Designing a minibinder for a bacterial phosphonate ABC transporter ATP-binding protein

Target sequence: MIETRALHVAFRGQSALHDVNLQLGPGFTAIIGPSGAGKSTLMRAINGLVPATSGQVLLGGEGLGRPGSGLLRRQQRQLGMVFQQFNLVRRLSALDNVLLGRLGAVNPVLGALGIVPRAERAYALHLLERVGLADHAWKRADQLSGGQQQRVGVARALAQQPRVILADEPISSLDPRSASEVMELLRDIQERDGIAIVANLHFLYTVREYAARVVALKAGQLVFDGHPGQLDRALVHELYDHDPPAAPEGSPPQPPLNFVPAGSRRPPA

Starting binder: MSVEELARMPVEEFREKLRSGKISRQQAAAVIIYLAETGNVNGAIMNLAEFDVFNDERKDEEDRKTLRSILRRLSRMLR

Modelled complex:
């Protein structure tokens, strides 16, 4: 379980998150909101990549450990990251990139016995097979398509043996087919491995297709937390200050949003 | 400034300082290795990827040697 309590984050004097209070559980949670709403900042703060200005992030009821502490090391292994820009090391193979997810998990005593690298490589190959890239294991990351690079990034996150994968705009740089493949992979991981998925997503169609829960941010503040079916047209319009992003051409018709007259699901401020 | 202190900077600051020369390639390598050795897997990955892009853009022989040294050190951690 991930929890934030009165979370504030500021960069160079500019507030990115303001008084964010939320609890993230198992399943597939989508984070939505306009550009600059604080979505990536929230995910990085949860992972300890960006320090909180004030407030807390808790993982399993424990606050984030100090940088370099054993507690933070254990906490960060539980949180896999999938990055918008992939963040693969371009000159390393797909296999070697997946192996980077094993850093910090290797026991120095076991490493001295000389058997860990073989098992780690076999495990990394297994993960590449799982993401459909067994035949590309020895290709350099820069020889892979964007969709293939993102699937290597998912395998790298899985290599951490995490409880949660934080996917920061995992499909925004991908063509529709590759995007669908990555989203189905994340769904499969959540359903089969029980790994919670928290994804910063752009299209409402995608949110409704994959997420069991939606958290919306605007101007660094939490403004919605609920089921995707509770996202009515008025709420989406207010969130983006314009019409919602259109579904890709040729998408199935979307069911109407909830028309209940008291449609706001969040309490008044 | 200690490696521990430098390792606390966000990746965007790491990139900015690396590109402006405010940290040397040796300092950048030390930061990446420190993050990996202390188990900050995501931080190590992000900073390594930034250094790899920086290295590729400059095509400097010393940067290539530094990157290879980082990768060799990380490989031994996975032994």
């Amino acid at each position: 379980m991930i929890e934030t309590r009165a979370l504030h984050v500021a960069f160079r004097g500019q507030s990115a998150l303001h008084d964010v209070n939320l609890q993230l559980g198992p399943g597939f949670t989508a984070i939505i909101g306009p550009s600059g709403a604080g979505k990536s900042t929230l995910m990085r703060a949860i992972n300890g990549l960006v320090p909180a200005t004030s407030g807390q992030v808790l993982l399993g009821g424990e606050g984030l450990g100090r940088p370099g502490s054993g507690l933070l090391r254990r906490q960060q292994r539980q949180l896999g990251m999938v990055f918008q820009q992939f963040n693969l090391v371009r000159r390393l193979s797909a296999l070697d990139n997946v192996l980077l997810g094993r850093l910090g998990a290797v026991n120095p005593v076991l490493g001295a016995l000389g058997i860990v690298p073989r098992a780690e490589r076999a495990y990394a190959l297994h993960l590449l097979e799982r993401v459909g890239l067994a035949d590309h294991a020895w290709k350099r990351a820069d020889q892979l398509s964007g969709g293939q690079q993102q699937r290597v990034g998912v395998a790298r996150a899985l290599a951490q043996q995490p409880r949660v994968i934080l996917a920061d705009e995992p499909i925004s740089s991908l063509d529709p087919r590759s995007a669908s493949e990555v989203m189905e992979l994340l769904r499969d991981i959540q359903e089969r491995d029980g790994i919670a998925i928290v994804a910063n997503l752009h299209f409402l169609y995608t949110v409704r297709e994959y997420a069991a829960r939606v958290v919306a941010l605007k101007a660094g503040q939490l403004v919605f937390d609920g089921h995707p079916g509770q996202l009515d047209r008025a709420l989406v319009h207010e969130l983006y200050d314009h019409d919602p992003p259109a579904a890709p051409e040729g998408s199935p018709p979307q069911p109407p949003l909830n028309f209940v007259p008291a449609g706001s699901r969040r309490p008044p401020a | 400034m200690s490696v521990e202190e430098l390792a606390r900077m966000p990746v965007e600051e790491f990139r900015e300082k690396l590109r402006s020369g405010k940290i040397s390639r040796q300092q950048a390598a030390a930061v990446i290795i420190y993050l990996a050795e202390t188990g900050n897997v995501n931080g190590a990955i992000m900073n390594l990827a930034e250094f790899d892009v920086f290295n590729d853009e400059r095509k400097d022989e010393e940067d290539r040697k530094t990157l290879r040294s980082i990768l060799r050190r990380l490989s031994r951690m996975l032994r």

Every structure and every verdict on binding below came from a computed prediction, with nothing measured.

Round 1. The starting design, as the first reference, received E16D and L78M. Binder E16 had formed a salt bridge with target R12, and L78, in helix 5, had rested against target L99, R102 and L103. Predicted binding was essentially unchanged, and the reference stayed. The shorter D16 lost the salt bridge, while M78 kept only L103. The bridge therefore seemed dispensable, and another hydrophobic residue appeared tolerable at 78.

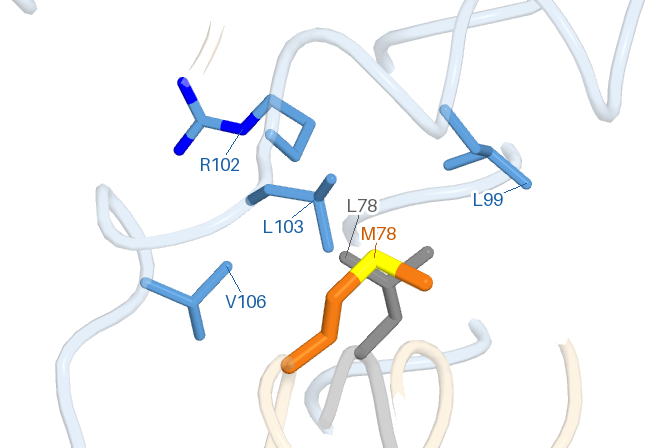
L78M beside target L99, R102, L103 and V106, with the old side chain gray, the new one orange and the target's residues blue. These views use one predicted model apiece and draw its polar contacts as dashes; the text follows the consensus of the predictions, so the two can differ.

Round 2. E4V and R8L both lay in helix 1, where E4 had no lasting target contact and R8 leaned on target P67. The pair sharply reduced predicted binding and was dropped. V4 made no contact, L8 only grazed P67, and binder N40 lost its hydrogen bond to target Q76. Making this helix greasier may have disturbed the pose, but the contacts hardly accounted for so large a loss.

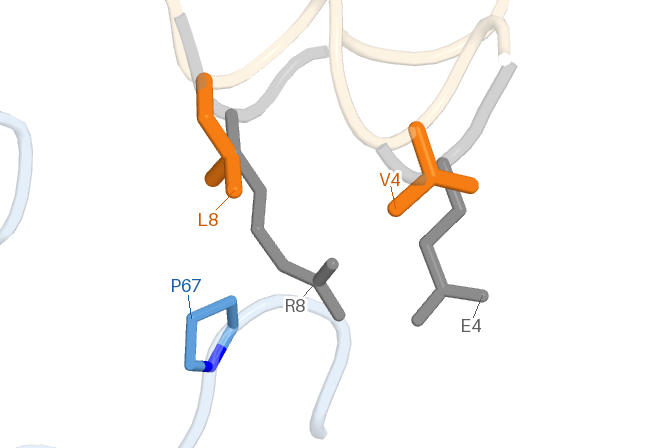
R8L and E4V, with target P67.

Round 3. A36L enlarged a helix 3 alanine that just brushed target L103 and G104. Predicted binding was greatly reduced. L36 found no stable partner, and binder V41 came away from target G101, L103 and Q160. The extra bulk probably shifted the neighboring interface, so the alanine stayed.

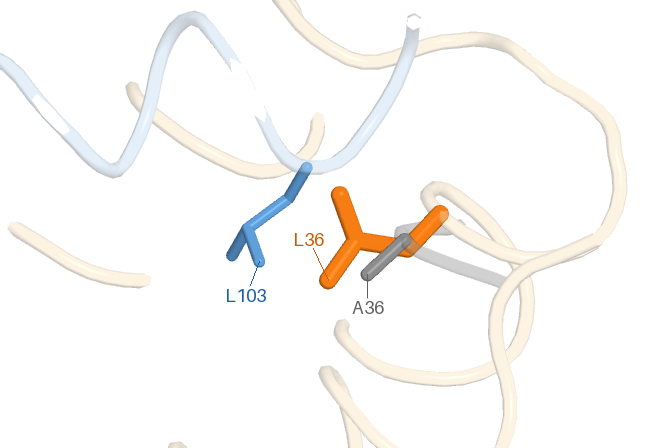
A36L near target L103.

Round 4. E12T replaced a helix 2 glutamate paired with target R44, and R79Q changed the C-terminal residue, which lay against target P117. The result was a steep reduction in predicted binding, and neither edit was kept. T12 lost the salt bridge, Q79 merely skimmed target N107 and P108, and binder V41 and N42 also gave up some packing. Loss of the charge pair was a plausible cause, though the edits could not be separated.

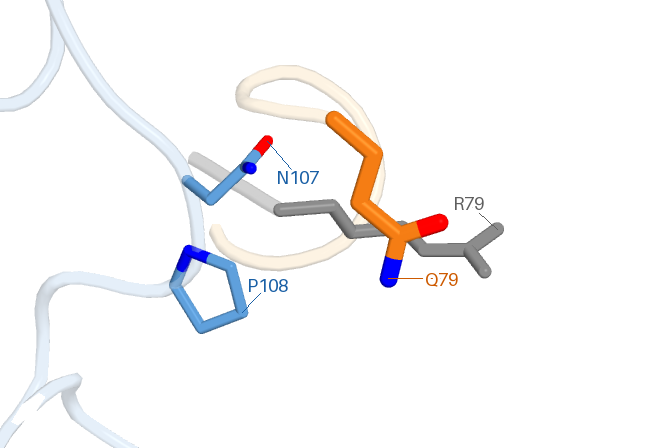
R79Q with target N107 and P108, the old binder superposed on the new pose.

Round 5. L48H was combined with R79W. In helix 4, L48 had packed against target V89 and L100, while R79 touched P117. Predicted binding was heavily reduced, and the variant was discarded. It had no reliable pose from which to read contacts. A polar histidine would be expected to suit that hydrophobic patch poorly, but the tryptophan may have contributed too.

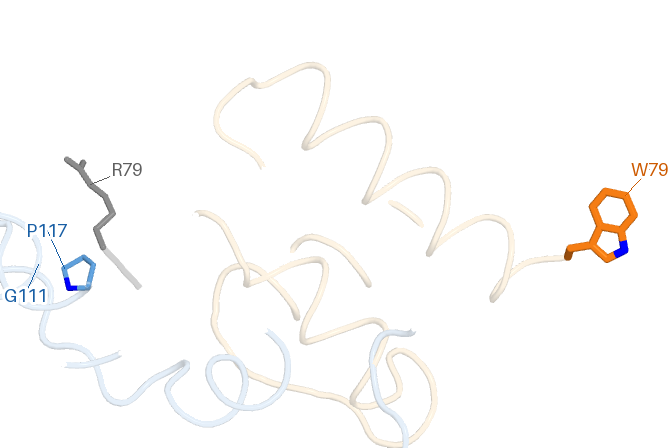
R79W with target G111 and P117, the variant superposed on the reference pose.

Round 6. D52E lengthened a helix 4 acid that touched target V89, hydrogen-bonded to the R90 backbone and formed a salt bridge with R91. This improved predicted binding, and the variant became the reference. E52 retained those interactions, added a hydrogen bond to the R91 backbone and packed along both arginines. Binder D56 also gained a bridge to R91. The extra methylene probably let the carboxylate settle more fully against this basic loop.

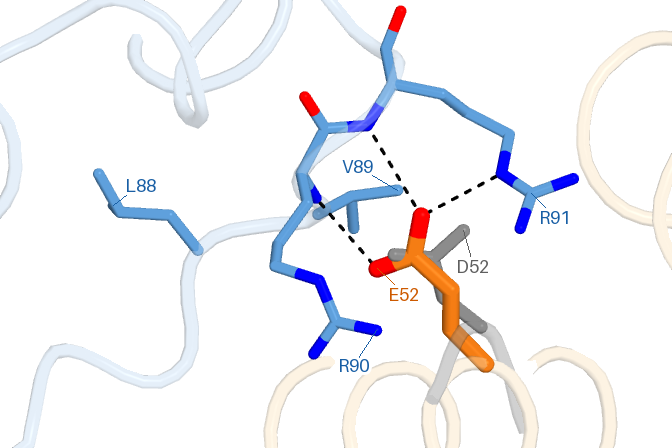
D52E beside target L88, V89, R90 and R91.

Round 7. L78D put an acid in place of the leucine lying against target L99, R102 and L103. Predicted binding was reduced by a wide margin, so L78 was retained. D78 sat instead by target V106 and P108, hydrogen-bonding to the G104 backbone, and binder V41 lost G101 and Q160. Since methionine had been tolerated, the likely problem was a short, charged side chain on a largely hydrophobic surface.

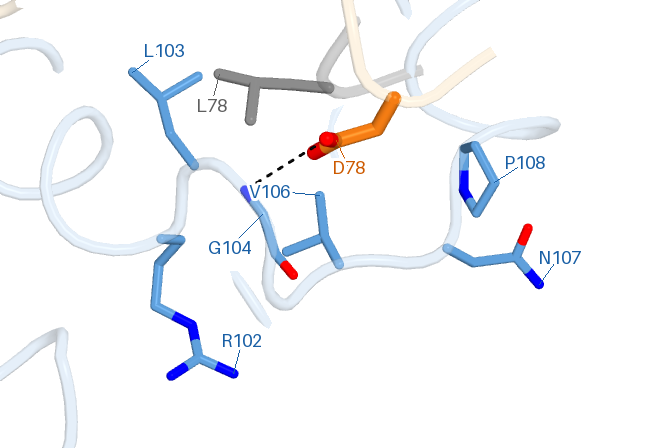
L78D with target R102, L103, G104, V106, N107 and P108, the old binder superposed on the new pose.

Round 8. N40D altered the loop residue that had contacted target Q76, and E52V replaced the glutamate engaging target V89, R90 and R91. A large reduction in predicted binding followed, and both were set aside. No dependable pose emerged. Valine could supply neither the salt bridge nor the side-chain hydrogen bonds of E52, which made it a natural suspect, although N40D could have shared the blame.

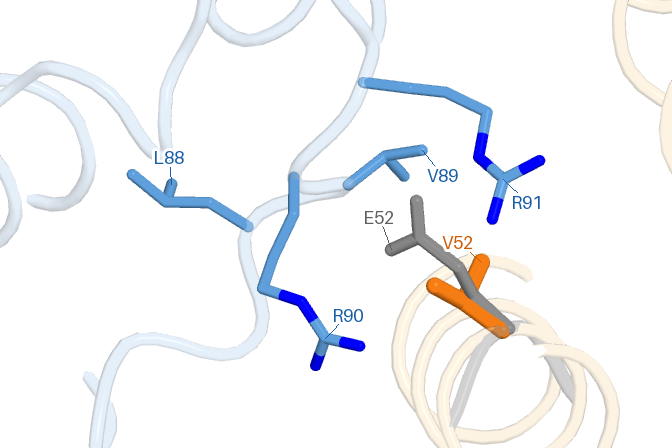
E52V with target L88, V89, R90 and R91, the variant superposed on the reference pose.

Round 9. T38I and R64E came together. In the reference, T38 of helix 3 only brushed target R73, and R64 of helix 5 had no persistent contact. Predicted binding was improved, and both edits passed into the new reference. I38 packed against target G68 and made a backbone hydrogen bond to R73, as threonine had in the starting design. E64 formed a new salt bridge with target R91, although binder R68 now lay near that same positive charge. The charge reversal offered the more obvious explanation, but neither edit was tested alone.

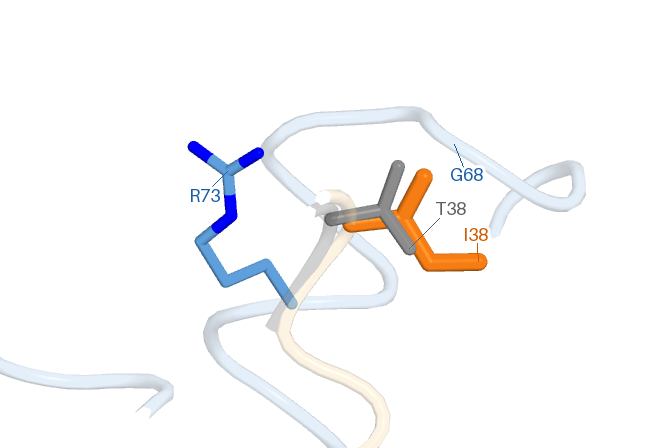
T38I beside target G68 and R73.

Round 10. E64S replaced the acid paired with target R91, while L74F enlarged a helix 5 leucine touching target L103. Together they reduced predicted binding and were not carried forward. F74 reached target L100 as well as L103, but S64 made no lasting contact, and binder I38 left G68. The added packing may have failed to compensate for the lost salt bridge.

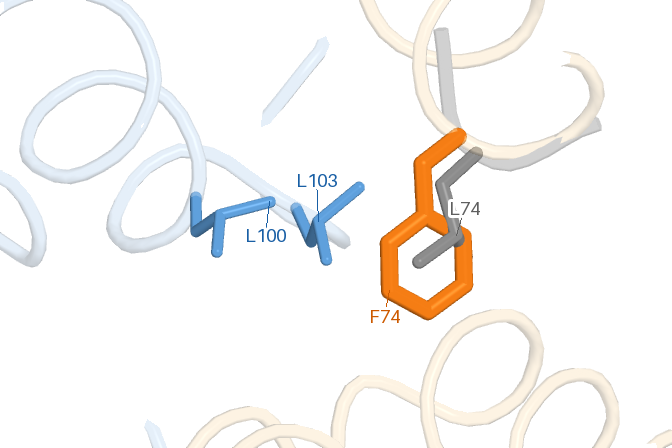
L74F against target L100 and L103.

Round 11. P10M and N40D changed loop residues, with P10 resting on target F11 and N40 on target Q76. Predicted binding was reduced, leaving the reference in place. M10 extended to target V50 while keeping F11, and D40 still touched Q76, so the contacts did not explain the loss. Removing proline's backbone constraint or adding a charge at 40 could have been responsible.

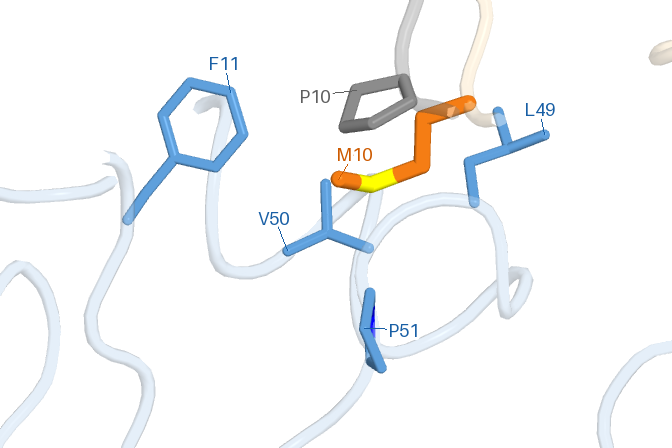
P10M near target F11, L49, V50 and P51.

Round 12. E4K reversed a charge with no regular target partner, and V53F enlarged a helix 4 valine at the fringe of target R90. The variant showed reduced predicted binding and was rejected. K4 remained out of contact, and F53 still only glanced off R90. The ring gained nothing evident, and the reason for the decline was unclear.

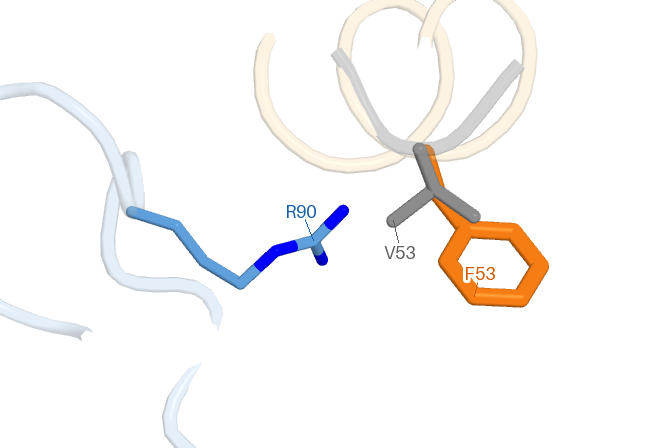
V53F beside target R90.

Round 13. E64R and L74M revisited the binder residues contacting target R91 and L103, respectively. Predicted binding was strongly reduced, so E64 and L74 stayed. M74 kept L103, but R64 lost the salt bridge, and binder I38 and V41 shed packing contacts. A positive charge near R91 was probably unfavorable, consistent with rounds 9 and 10, although a cost from methionine could not be excluded.

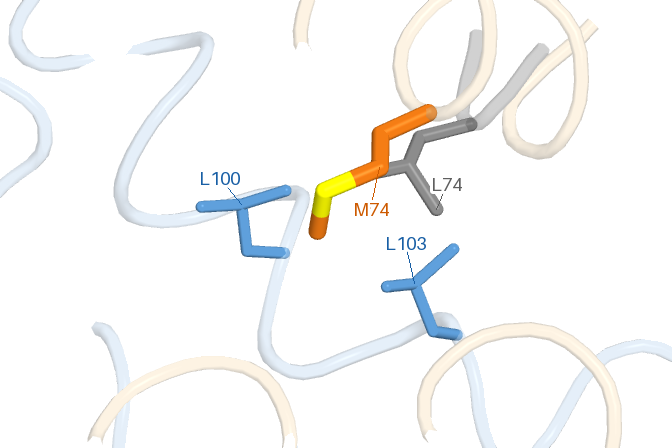
L74M against target L100 and L103.

Round 14. A49V and V53N both lay in helix 4, where A49 touched target N87 and V53 had only marginal contact with target R90. With improved predicted binding, this variant took over as the reference. V49 packed against target V89 in addition to N87, and N53 hydrogen-bonded to R90. Valine plausibly filled a small gap, while the amide gave the arginine a polar partner that valine and phenylalanine could not provide. Either edit, or both, may have produced the gain.

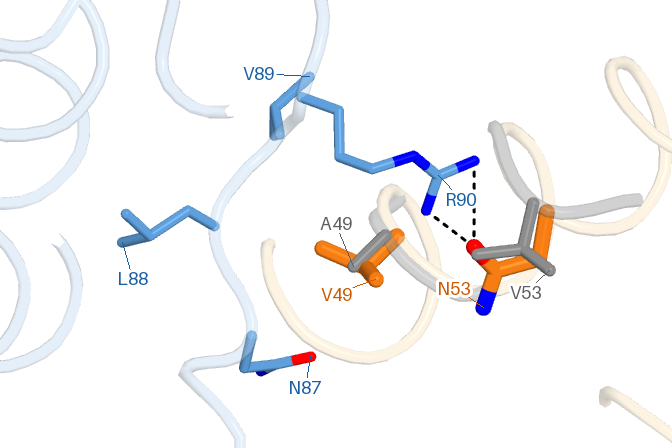
A49V and V53N along target N87, L88, V89 and R90.

Round 15. V41Y placed an aromatic residue early in helix 4, where valine nestled against target G101, L103 and Q160. Predicted binding was drastically reduced, and V41 was kept. Y41 preserved those contacts, reached target L100 and R156 and hydrogen-bonded to Q160. However, binder E16, I38 and N40 lost their hold on target R12, G68 and Q76, respectively. The ring probably won its local contacts by nudging the rest of the binder out of place.

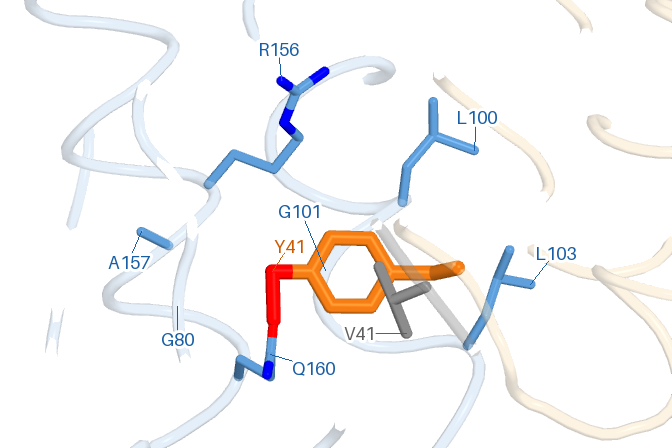
V41Y among target G80, L100, G101, L103, R156, A157 and Q160.

Round 16. R8Q changed a residue lightly touching target P51 and P67, and E13L replaced a helix 2 glutamate paired with target R12. Predicted binding was about unchanged, and the reference stood. Q8 packed against P67, while L13 lost the salt bridge. As in round 1, an individual bridge to R12 seemed to matter little. Arginine also appeared unnecessary at 8, so its removal alone was unlikely to explain round 2.

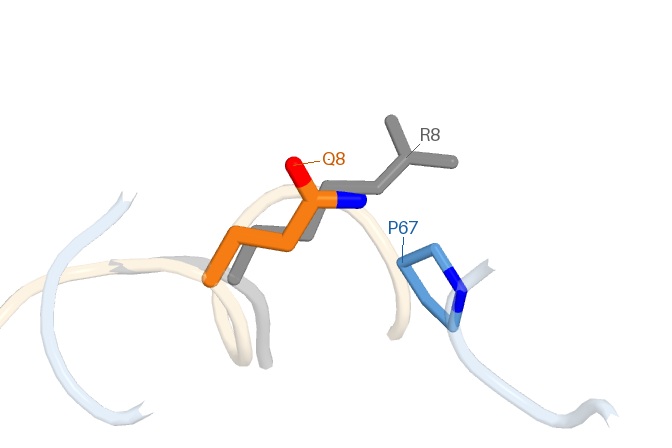
R8Q beside target P67.

The best design overall came from round 14. It carried T38I, A49V, D52E, V53N and R64E, and its predicted binding was greatly improved over the start, with a confidently modelled interface.

Final binder: MSVEELARMPVEEFREKLRSGKISRQQAAAVIIYLAEIGNVNGAIMNLVEFENFNDERKDEEDEKTLRSILRRLSRMLR

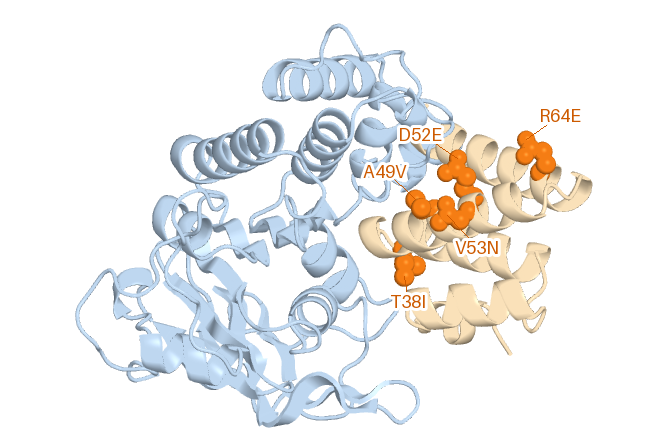
The final complex, with the target pale blue, the binder pale orange and the side chains that differ from the start shown as orange spheres.

For this target, the predictions favor acidic and polar side chains facing its R90 and R91. Glutamate at binder position 52 has the clearest support, accompanied by D56, E64 and N53. Binder E12, opposite target R44, also looks worth keeping, whereas the individual bridges to target R12 appear negotiable.

The remaining interface rests mainly on snug hydrophobic packing. In helix 4, binder V41, I45, M46, L48 and V49 cover target L49, F83, V89, L100 and L103, with N42 hydrogen-bonding to the target L79 backbone. Just before that helix, I38 and N40 meet target G68 and Q76. In helix 5, binder L71, L74, M77 and L78 cover target L92, L99 and L103. The predictions argue against bulky residues at 36 or 41 and an acid at 78. Less firmly, because the edits came in pairs, they disfavor histidine at 48, aspartate at 40 and removing the negative charge at 52 or 64. They favor modest additions that leave the rest of the interface seated.